Side-chain swaps in a nanobody against an ABM domain-containing protein

The target, an ABM domain-containing protein from Actinomycetota: MLIVTARVRLQTGKSQEFLEAVRVMKPQVMNDPGAIEYSLHRSADEPDMFLFYERYETNEAFDYHLSTAHFKVLAGQIDPLMAVPGEIGMWVEELL

The starting nanobody: EVQLVESGGGLVQAGGSLRLSCAASGFTGWFYTMTWYRQAPGKEREWVAAIDPYGRTKYADSVKGRFTISRDNSKNTVYLQMNSLKPEDTAVYYCNVEQHGEDDDDEDYWGQGTQVTVSS

Co-folded model of the target and the binder:
């Protein structure tokens, strides 16, 4: 399992527009082959800071997701709402 | 509002090296795949290498082991390090970002290109 995290800091007053864009896109991601989880979390301490938490079966499933029109639409919609570049992490699930 | 500007091209002897840069502006989030293409005279534009937002790389077979793509998110810049250059690498090199438009699903952003000429 591939785990992807993206931390997003928004410009002040942009969270409603951001949340709506993600709400529209999320159901489409769940139809991407090998997409297992796609969750958005707000920081407990910072009202304009968010975390994407994503799970994919394989790197190829994640490649497919990045190639979709709905990913590209979301990227274009949220980019002007961000205050700084996103902080991105990739993780491999440990079997315990 | 997205602009891509390539630089670093030039004339080099076979076996030499060049480093191309693609400076991007109009982005804040950096959630796009950046791709290098090249076009030799009289040929179709050919895909060369790509780097995704997460730093994963892919290469055309003709350049594997010789070219390295990298990115610096703090500068919104992607690099193509080209080693062991061959006359066949002579082309105009372009960087590209594909973005789905609001009313059009084939919006691409391209730089003007930078010429690479490899002499024998």
């Amino acid at each position: 399992m591939l785990i992807v995290t993206a931390r997003v800091r928004l410009q002040t007053g942009k969270s409603q527009e951001f949340l709506e864009a993600v709400r529209v896109m999320k159901p489409q991601v769940m139809n991407d082959p090998g997409a297992i989880e796609y969750s958005l979390h707000r920081s407990a301490d910072e009202p304009d800071m968010f975390l994407f938490y994503e799970r994919y079966e394989t790197n190829e499933a994640f490649d497919y997701h990045l190639s979709t029109a709905h990913f590209k639409v979301l990227a274009g919609q949220i980019d002007p709402l961000m205050a700084v570049p996103g902080e991105i992490g990739m993780w491999v699930e440990e079997l315990l | 509002e997205v602009q891509l500007v390539e630089s670093g091209g030039g004339l080099v002897q076979a076996g030499g090296s060049l480093r191309l840069s693609c400076a991007a502006s109009g982005f804040t989030g950096w959630f796009y795949t950046m791709t290098w293409y090249r076009q030799a005279p009289g040929k179709e534009r050919e895909w060369v290498a790509a780097i995704d937002p997460y730093g994963r790389t892919k290469y055309a077979d003709s350049v594997k082991g010789r070219f390295t793509i990298s990115r610096d998110n703090s500068k919104n810049t992607v690099y193509l390090q080209m080693n062991s250059l061959k006359p066949e690498d002579t082309a105009v090199y372009y960087c590209n970002v594909e973005q789905h438009g609001e009313d059009d699903d084939d919006e691409d952003y391209w730089g003007q290109g930078t010429q690479v000429t490899v002499s024998s």

The site combines a helical face of the target, including Phe62, Asp63, Leu66, Lys72, Ile78 and Asp79, with strand residues Val4, Ile88 and Met90 and a loop bearing Met82 and Val84. Numbering is sequential along each chain, not by an antibody scheme. Every structure here is modeled, and every binding verdict is a prediction drawn from those models, not a measurement. Swaps are always in the binder.

Trial 1. Think of p.Phe31Ile, p.Asp52Ser, p.Arg56Met and p.His100Tyr together as a predicted downgrade to binding. In the starting design, CDR1's Phe31 rests on target Ile78, Met82 and Ile88, and CDR3's His100 on Lys72. In CDR2, Asp52 sits near the like charge of target Asp63, while Arg56 forms a salt bridge with it. The variant has no reliable pose. Losing that bridge may outweigh any relief of repulsion, but the swaps cannot be separated.

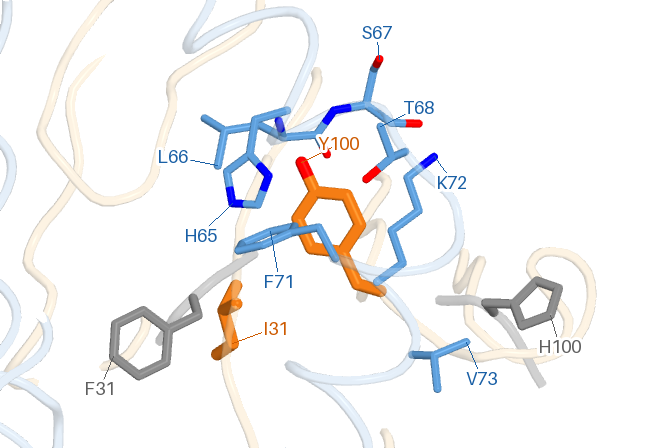
p.Phe31Ile and p.His100Tyr near target Leu66, Phe71 and Lys72, with old side chains gray, new ones orange and target residues blue. Throughout, dashed lines are the polar contacts of just the one model drawn; the description keeps to bonds found in a majority of the models.

Trial 2. Here p.Gln99Arg and p.Asp104Gly, both in CDR3, are examined. Predicted binding is enhanced, and the variant becomes the current lead. Gln99 only grazes target Gly76, whereas the longer, positive arginine forms a salt bridge with Asp79. Gly104 brushes target Lys72 and Val73, and binder Phe31 trades Met82 for Phe71. The new charge pair is the likeliest explanation, though it is not tested alone.

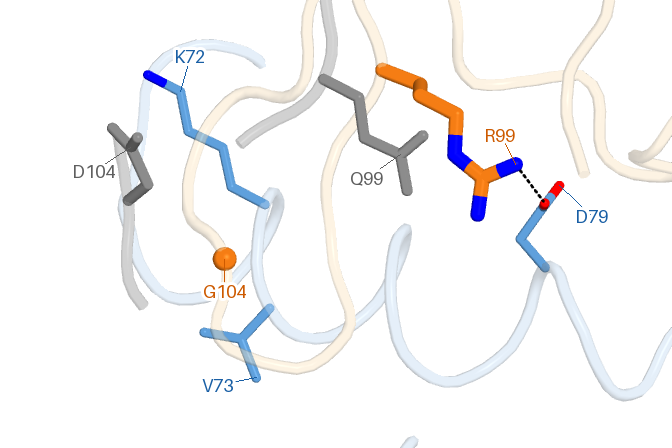
p.Gln99Arg and p.Asp104Gly with target Lys72, Val73 and Asp79.

Trial 3. Once p.Thr28Val and p.Phe31Met are in CDR1, affinity is expected to be lower. In the current lead, Thr28 hydrogen-bonds to the backbone of target Asp79 and Met82, and Phe31 lies against Phe71, Ala75 and Ile78. Valine lacks threonine's hydroxyl and methionine is more flexible than a ring. Either might matter, but the model finds no dependable placement, and both are dropped.

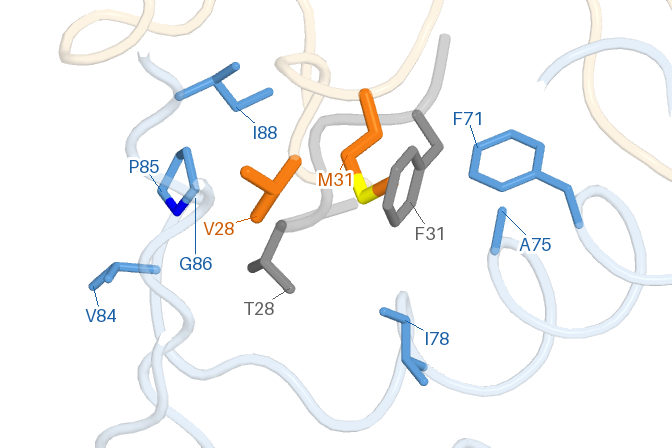
p.Thr28Val and p.Phe31Met near target Phe71, Ile78 and Val84.

Trial 4. Relative to the current lead, a variant with p.Phe31Pro, p.Arg56Leu and p.Gly101Glu is predicted to bind far worse. Its pose is uncertain, so the reasons are inferred. Proline constrains CDR1, and leucine cannot replace Arg56's bridge to target Asp63. Glutamate adds bulk and charge where CDR3's Gly101 skims target Lys72 and Gly76.

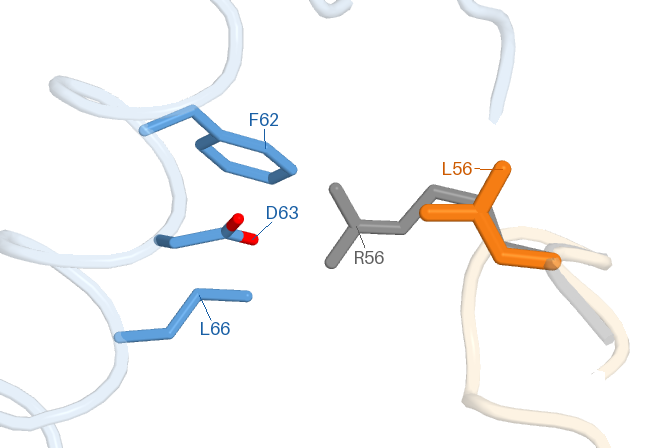
p.Arg56Leu beside target Phe62, Asp63 and Leu66.

Trial 5. The combined p.Arg56Leu and p.Gly101Val change hurts predicted binding badly. Again no convincing pose emerges, this time with binder Phe31 intact. The shared leucine casts suspicion on the loss of Arg56, which both covers target Phe62 and pairs with Asp63. Both variants also replace Gly101, however, so the cause stays open.

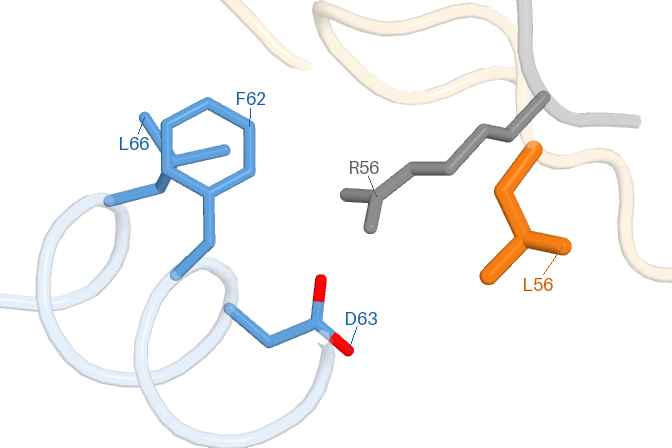
p.Arg56Leu with target Phe62, Asp63 and Leu66.

Trial 6. Predicted affinity after p.Thr28Ile, p.Phe31Leu, p.Asp103Pro and p.Gly104Leu: reduced. The CDR1 swaps remove Thr28's hydrogen-bonding hydroxyl and the ring lying on target Phe71. Positions 103 and 104 have only glancing contact around target Val73, but adding proline and removing glycine could restrict CDR3. Without a trustworthy pose, no single swap can be blamed.

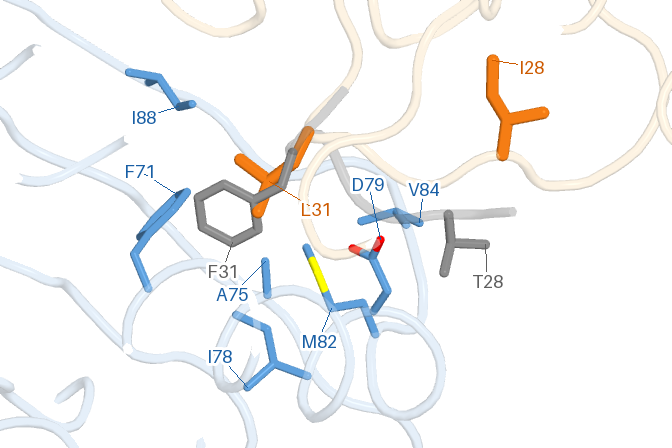
p.Phe31Leu and p.Thr28Ile near target Phe71, Asp79, Met82 and Val84.

Trial 7. Think of p.Gly101Asp with p.Glu102Lys as an upgrade to predicted binding. Asp101 grazes target Lys72 and Gly76 just as glycine does, while Lys102 settles against Gln77, which glutamate merely brushes. These modest changes do not clearly explain the gain. Both swaps join the current lead, showing that position 101 need not be glycine.

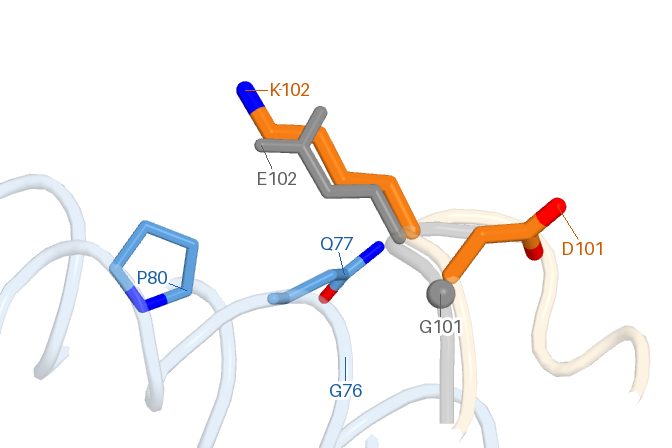
p.Glu102Lys and p.Gly101Asp near target Gly76, Gln77 and Pro80.

Trial 8. Here p.Thr28Asn, p.Trp30Tyr, p.Tyr54Ile and p.Arg56Tyr are examined. Modeled binding is sharply diminished, and the pose is unresolved. Thr28 has little contact by now, but the others are central. Trp30 covers target Met82, Pro85, Gly86 and Ile88, and CDR2's Tyr54 covers Val4, Phe62, Leu66 and Ile88. Reshaping both while giving up Arg56's salt bridge plausibly disturbs too much at once.

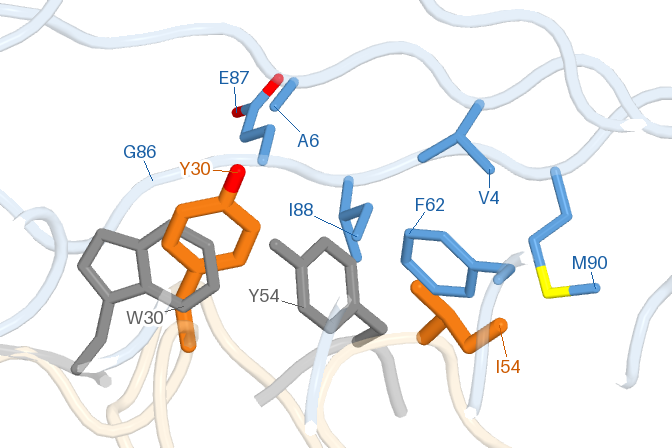
p.Trp30Tyr and p.Tyr54Ile near target Val4, Phe62, Ile88 and Met90.

Trial 9. Once p.Arg99Ile and p.His100Glu are in the sequence, computed affinity is much lower. Isoleucine cannot pair with target Asp79, and glutamate removes the ring resting on Lys72. An acid beside that lysine looks attractive, but any benefit fails to rescue the pair, which yields no credible pose. The result fits an anchoring role for Arg99 without isolating it.

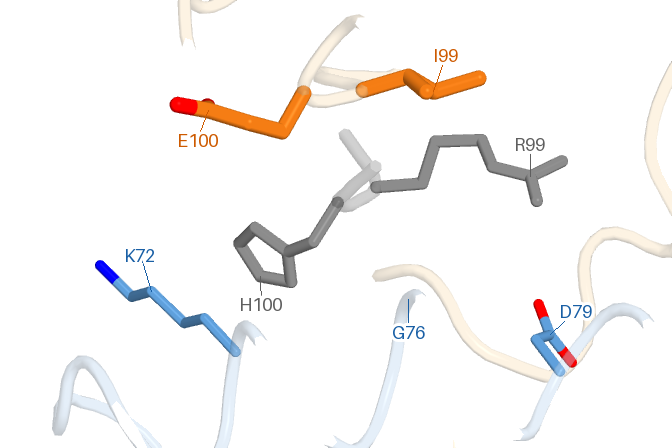
p.His100Glu and p.Arg99Ile with target Lys72, Gly76 and Asp79.

Trial 10. Relative to the current lead, a variant with p.Trp30Phe, p.Pro53Asn and p.His100Phe is predicted to bind better, and all three carry forward. Phe30 keeps tryptophan's packing partners and the backbone hydrogen bond to target Asp79. Asn53 in CDR2 grazes Ile88 as proline does, and Phe100 still rests on Lys72. Phenylalanine may suit the lysine's hydrocarbon stem better than histidine, but the unchanged contacts leave the gain unexplained.

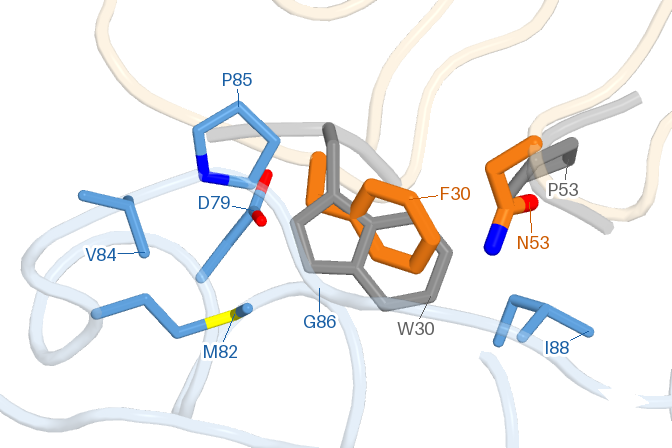
p.Trp30Phe and p.Pro53Asn near target Asp79, Met82, Pro85 and Ile88.

Trial 11. The combined p.Gly29Ile and p.Phe100Tyr change hurts predicted binding severely. Tyr100 keeps target Lys72 and adds Ala75, but Ile29 loses glycine's light touch on Asp79, and neighboring Phe30 loses its backbone hydrogen bond to that residue. A bulky, branched side chain may displace CDR1, although tyrosine cannot be cleared. New contacts from binder Phe30 to target Glu87 and binder Asn76 to target Pro85 do not compensate.

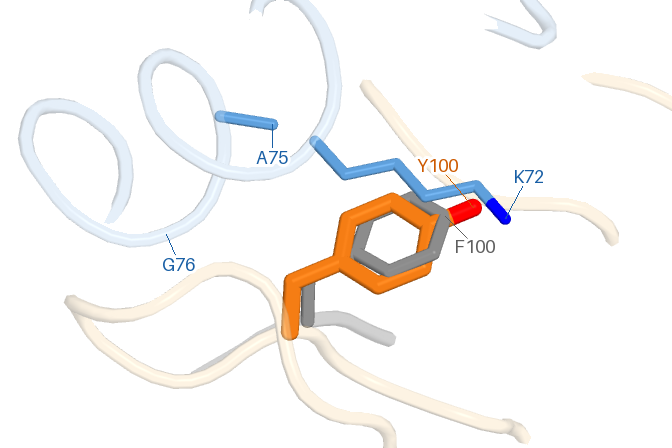
p.Phe100Tyr beside target Lys72, Ala75 and Gly76.

Trial 12. Predicted affinity after p.Phe31Met, p.Tyr54Leu and p.Asp101His: essentially unchanged, so the current lead stays. Met31 gives up steady contact with the target helix. Leu54 keeps target Phe62 and Ile88 and exchanges Leu66 and Phe71 for Met90, while His101 remains peripheral. Apparently neither aromatic ring is indispensable here, which cautions against blaming earlier losses on their removal alone.

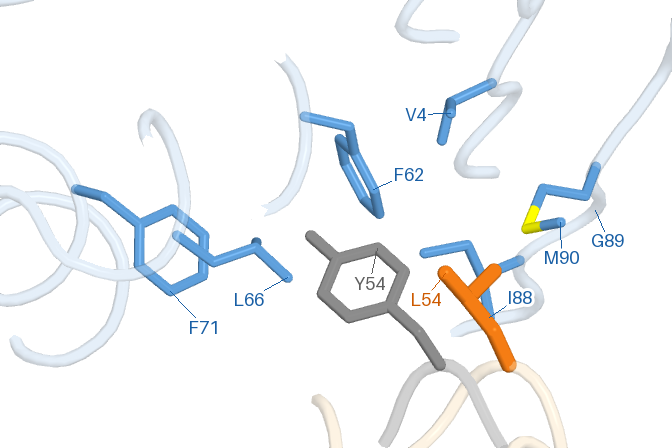
p.Tyr54Leu among target Phe62, Leu66, Phe71, Ile88 and Met90.

Trial 13. Think of p.Phe31Leu with p.Tyr54Glu as roughly neutral for predicted binding. Leu31 makes no lasting contact, and Glu54 lies against target Phe62 and Met90, an unlikely home for a charge. Meanwhile binder Phe27, Thr28 and Phe30 pick up target Pro85, Met82 and Glu87, respectively, which may offset the losses. Neither swap is kept.

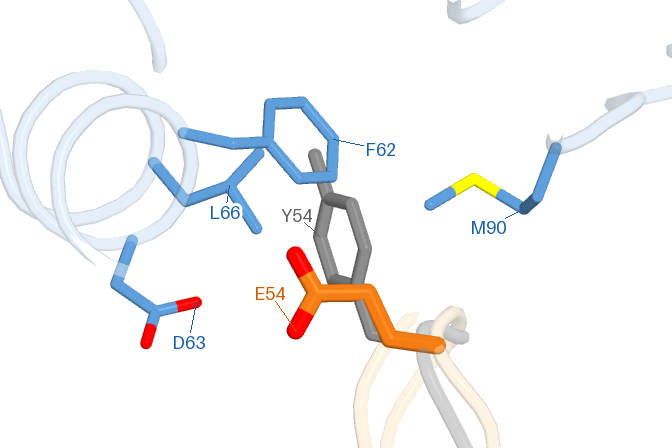
p.Tyr54Glu near target Phe62, Asp63, Leu66 and Met90.

Trial 14. Here p.Thr28Ile and p.Asp106Pro are examined. Predicted binding is enhanced, and both enter the current lead. Thr28 by now has no steady partner, whereas isoleucine packs against the nonpolar Met82 and Val84 of the target loop. Binder Phe30 shifts from target Gly86 and Ile88 to Phe52, Phe71 and Ala75. Position 106 in CDR3 makes no stable contact either way, so CDR1 packing is the more visible explanation. The same isoleucine appears in trial 6, so companion swaps and background evidently matter.

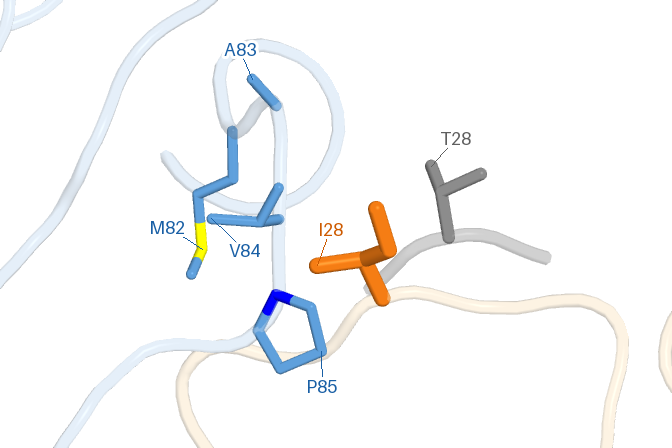
p.Thr28Ile beside target Met82, Ala83, Val84 and Pro85.

Trial 15. Once p.Gly29Ser, p.Thr33Ile, p.Asp52Asn and p.Glu107Leu are in the sequence, affinity is expected to be higher, and all four are retained. Small, polar Ser29 hydrogen-bonds to target Asp79, in contrast to isoleucine at that position. Asn52 brushes Leu66, and binder Arg56 gains Asn59, while Phe30 lets go of Met82. Positions 33 and 107 have no steady target contact. The new hydrogen bond may help, as may shedding two acids against an acidic target.

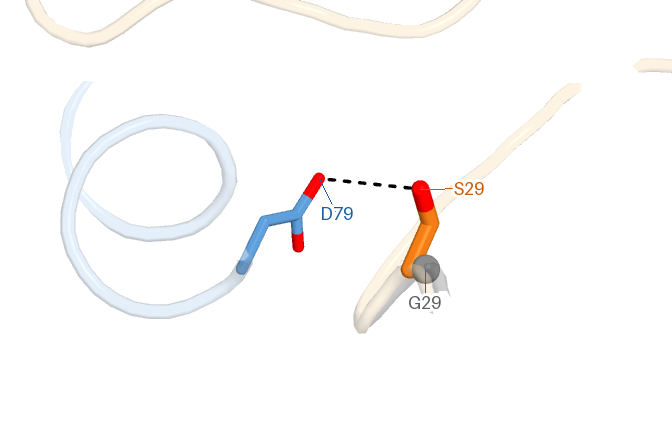
p.Gly29Ser with target Asp79.

Trial 16. Relative to the current lead, a variant with p.Lys102Glu and p.Asp105Glu is predicted to bind about the same, and is not adopted. Glu102 leans on target Gln77, which lysine now only grazes, and position 105 still lacks a steady partner. This suggests that lysine's charge is not essential at 102, despite the gain in trial 7.

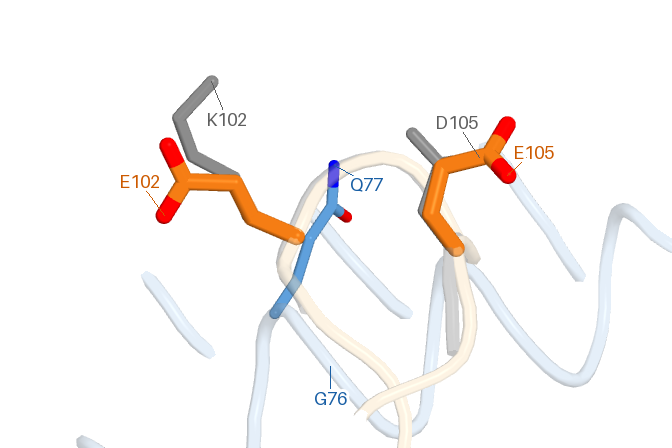
p.Lys102Glu and p.Asp105Glu near target Gly76 and Gln77.

The best design overall, from trial 15, has a confidently modeled interface and is predicted to bind far better than the start: EVQLVESGGGLVQAGGSLRLSCAASGFISFFYIMTWYRQAPGKEREWVAAINNYGRTKYADSVKGRFTISRDNSKNTVYLQMNSLKPEDTAVYYCNVERFDKDGDPLDYWGQGTQVTVSS

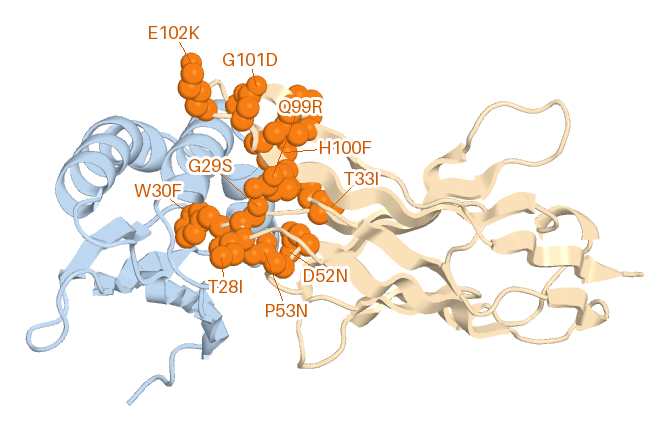
The whole final complex, with the target pale blue, the binder pale orange and side chains that differ from the start as orange spheres.

The predictions favor nonpolar packing held between two salt bridges, binder Arg56 to target Asp63 and binder Arg99 to target Asp79. Every variant that replaces either arginine fares worse, though always alongside other swaps. Target Asp79 also takes hydrogen bonds from Ser29 and the backbone of Phe30, favoring a small polar residue at binder position 29.

For packing, the models favor isoleucine at 28 against target Met82, Val84 and Pro85, phenylalanine at 30 among Val8, Phe52, Phe71, Ala75 and Ile78, and phenylalanine at 100 on Lys72. Binder Phe31 and Tyr54 cover the patch around target Leu66, with Asn53 against Ile88, but 31 and 54 tolerate some replacements, as do 101 and 102. The predictions argue against removing either arginine, putting bulk at 29, or accepting extra packing at the cost of the hydrogen bonds to target Asp79.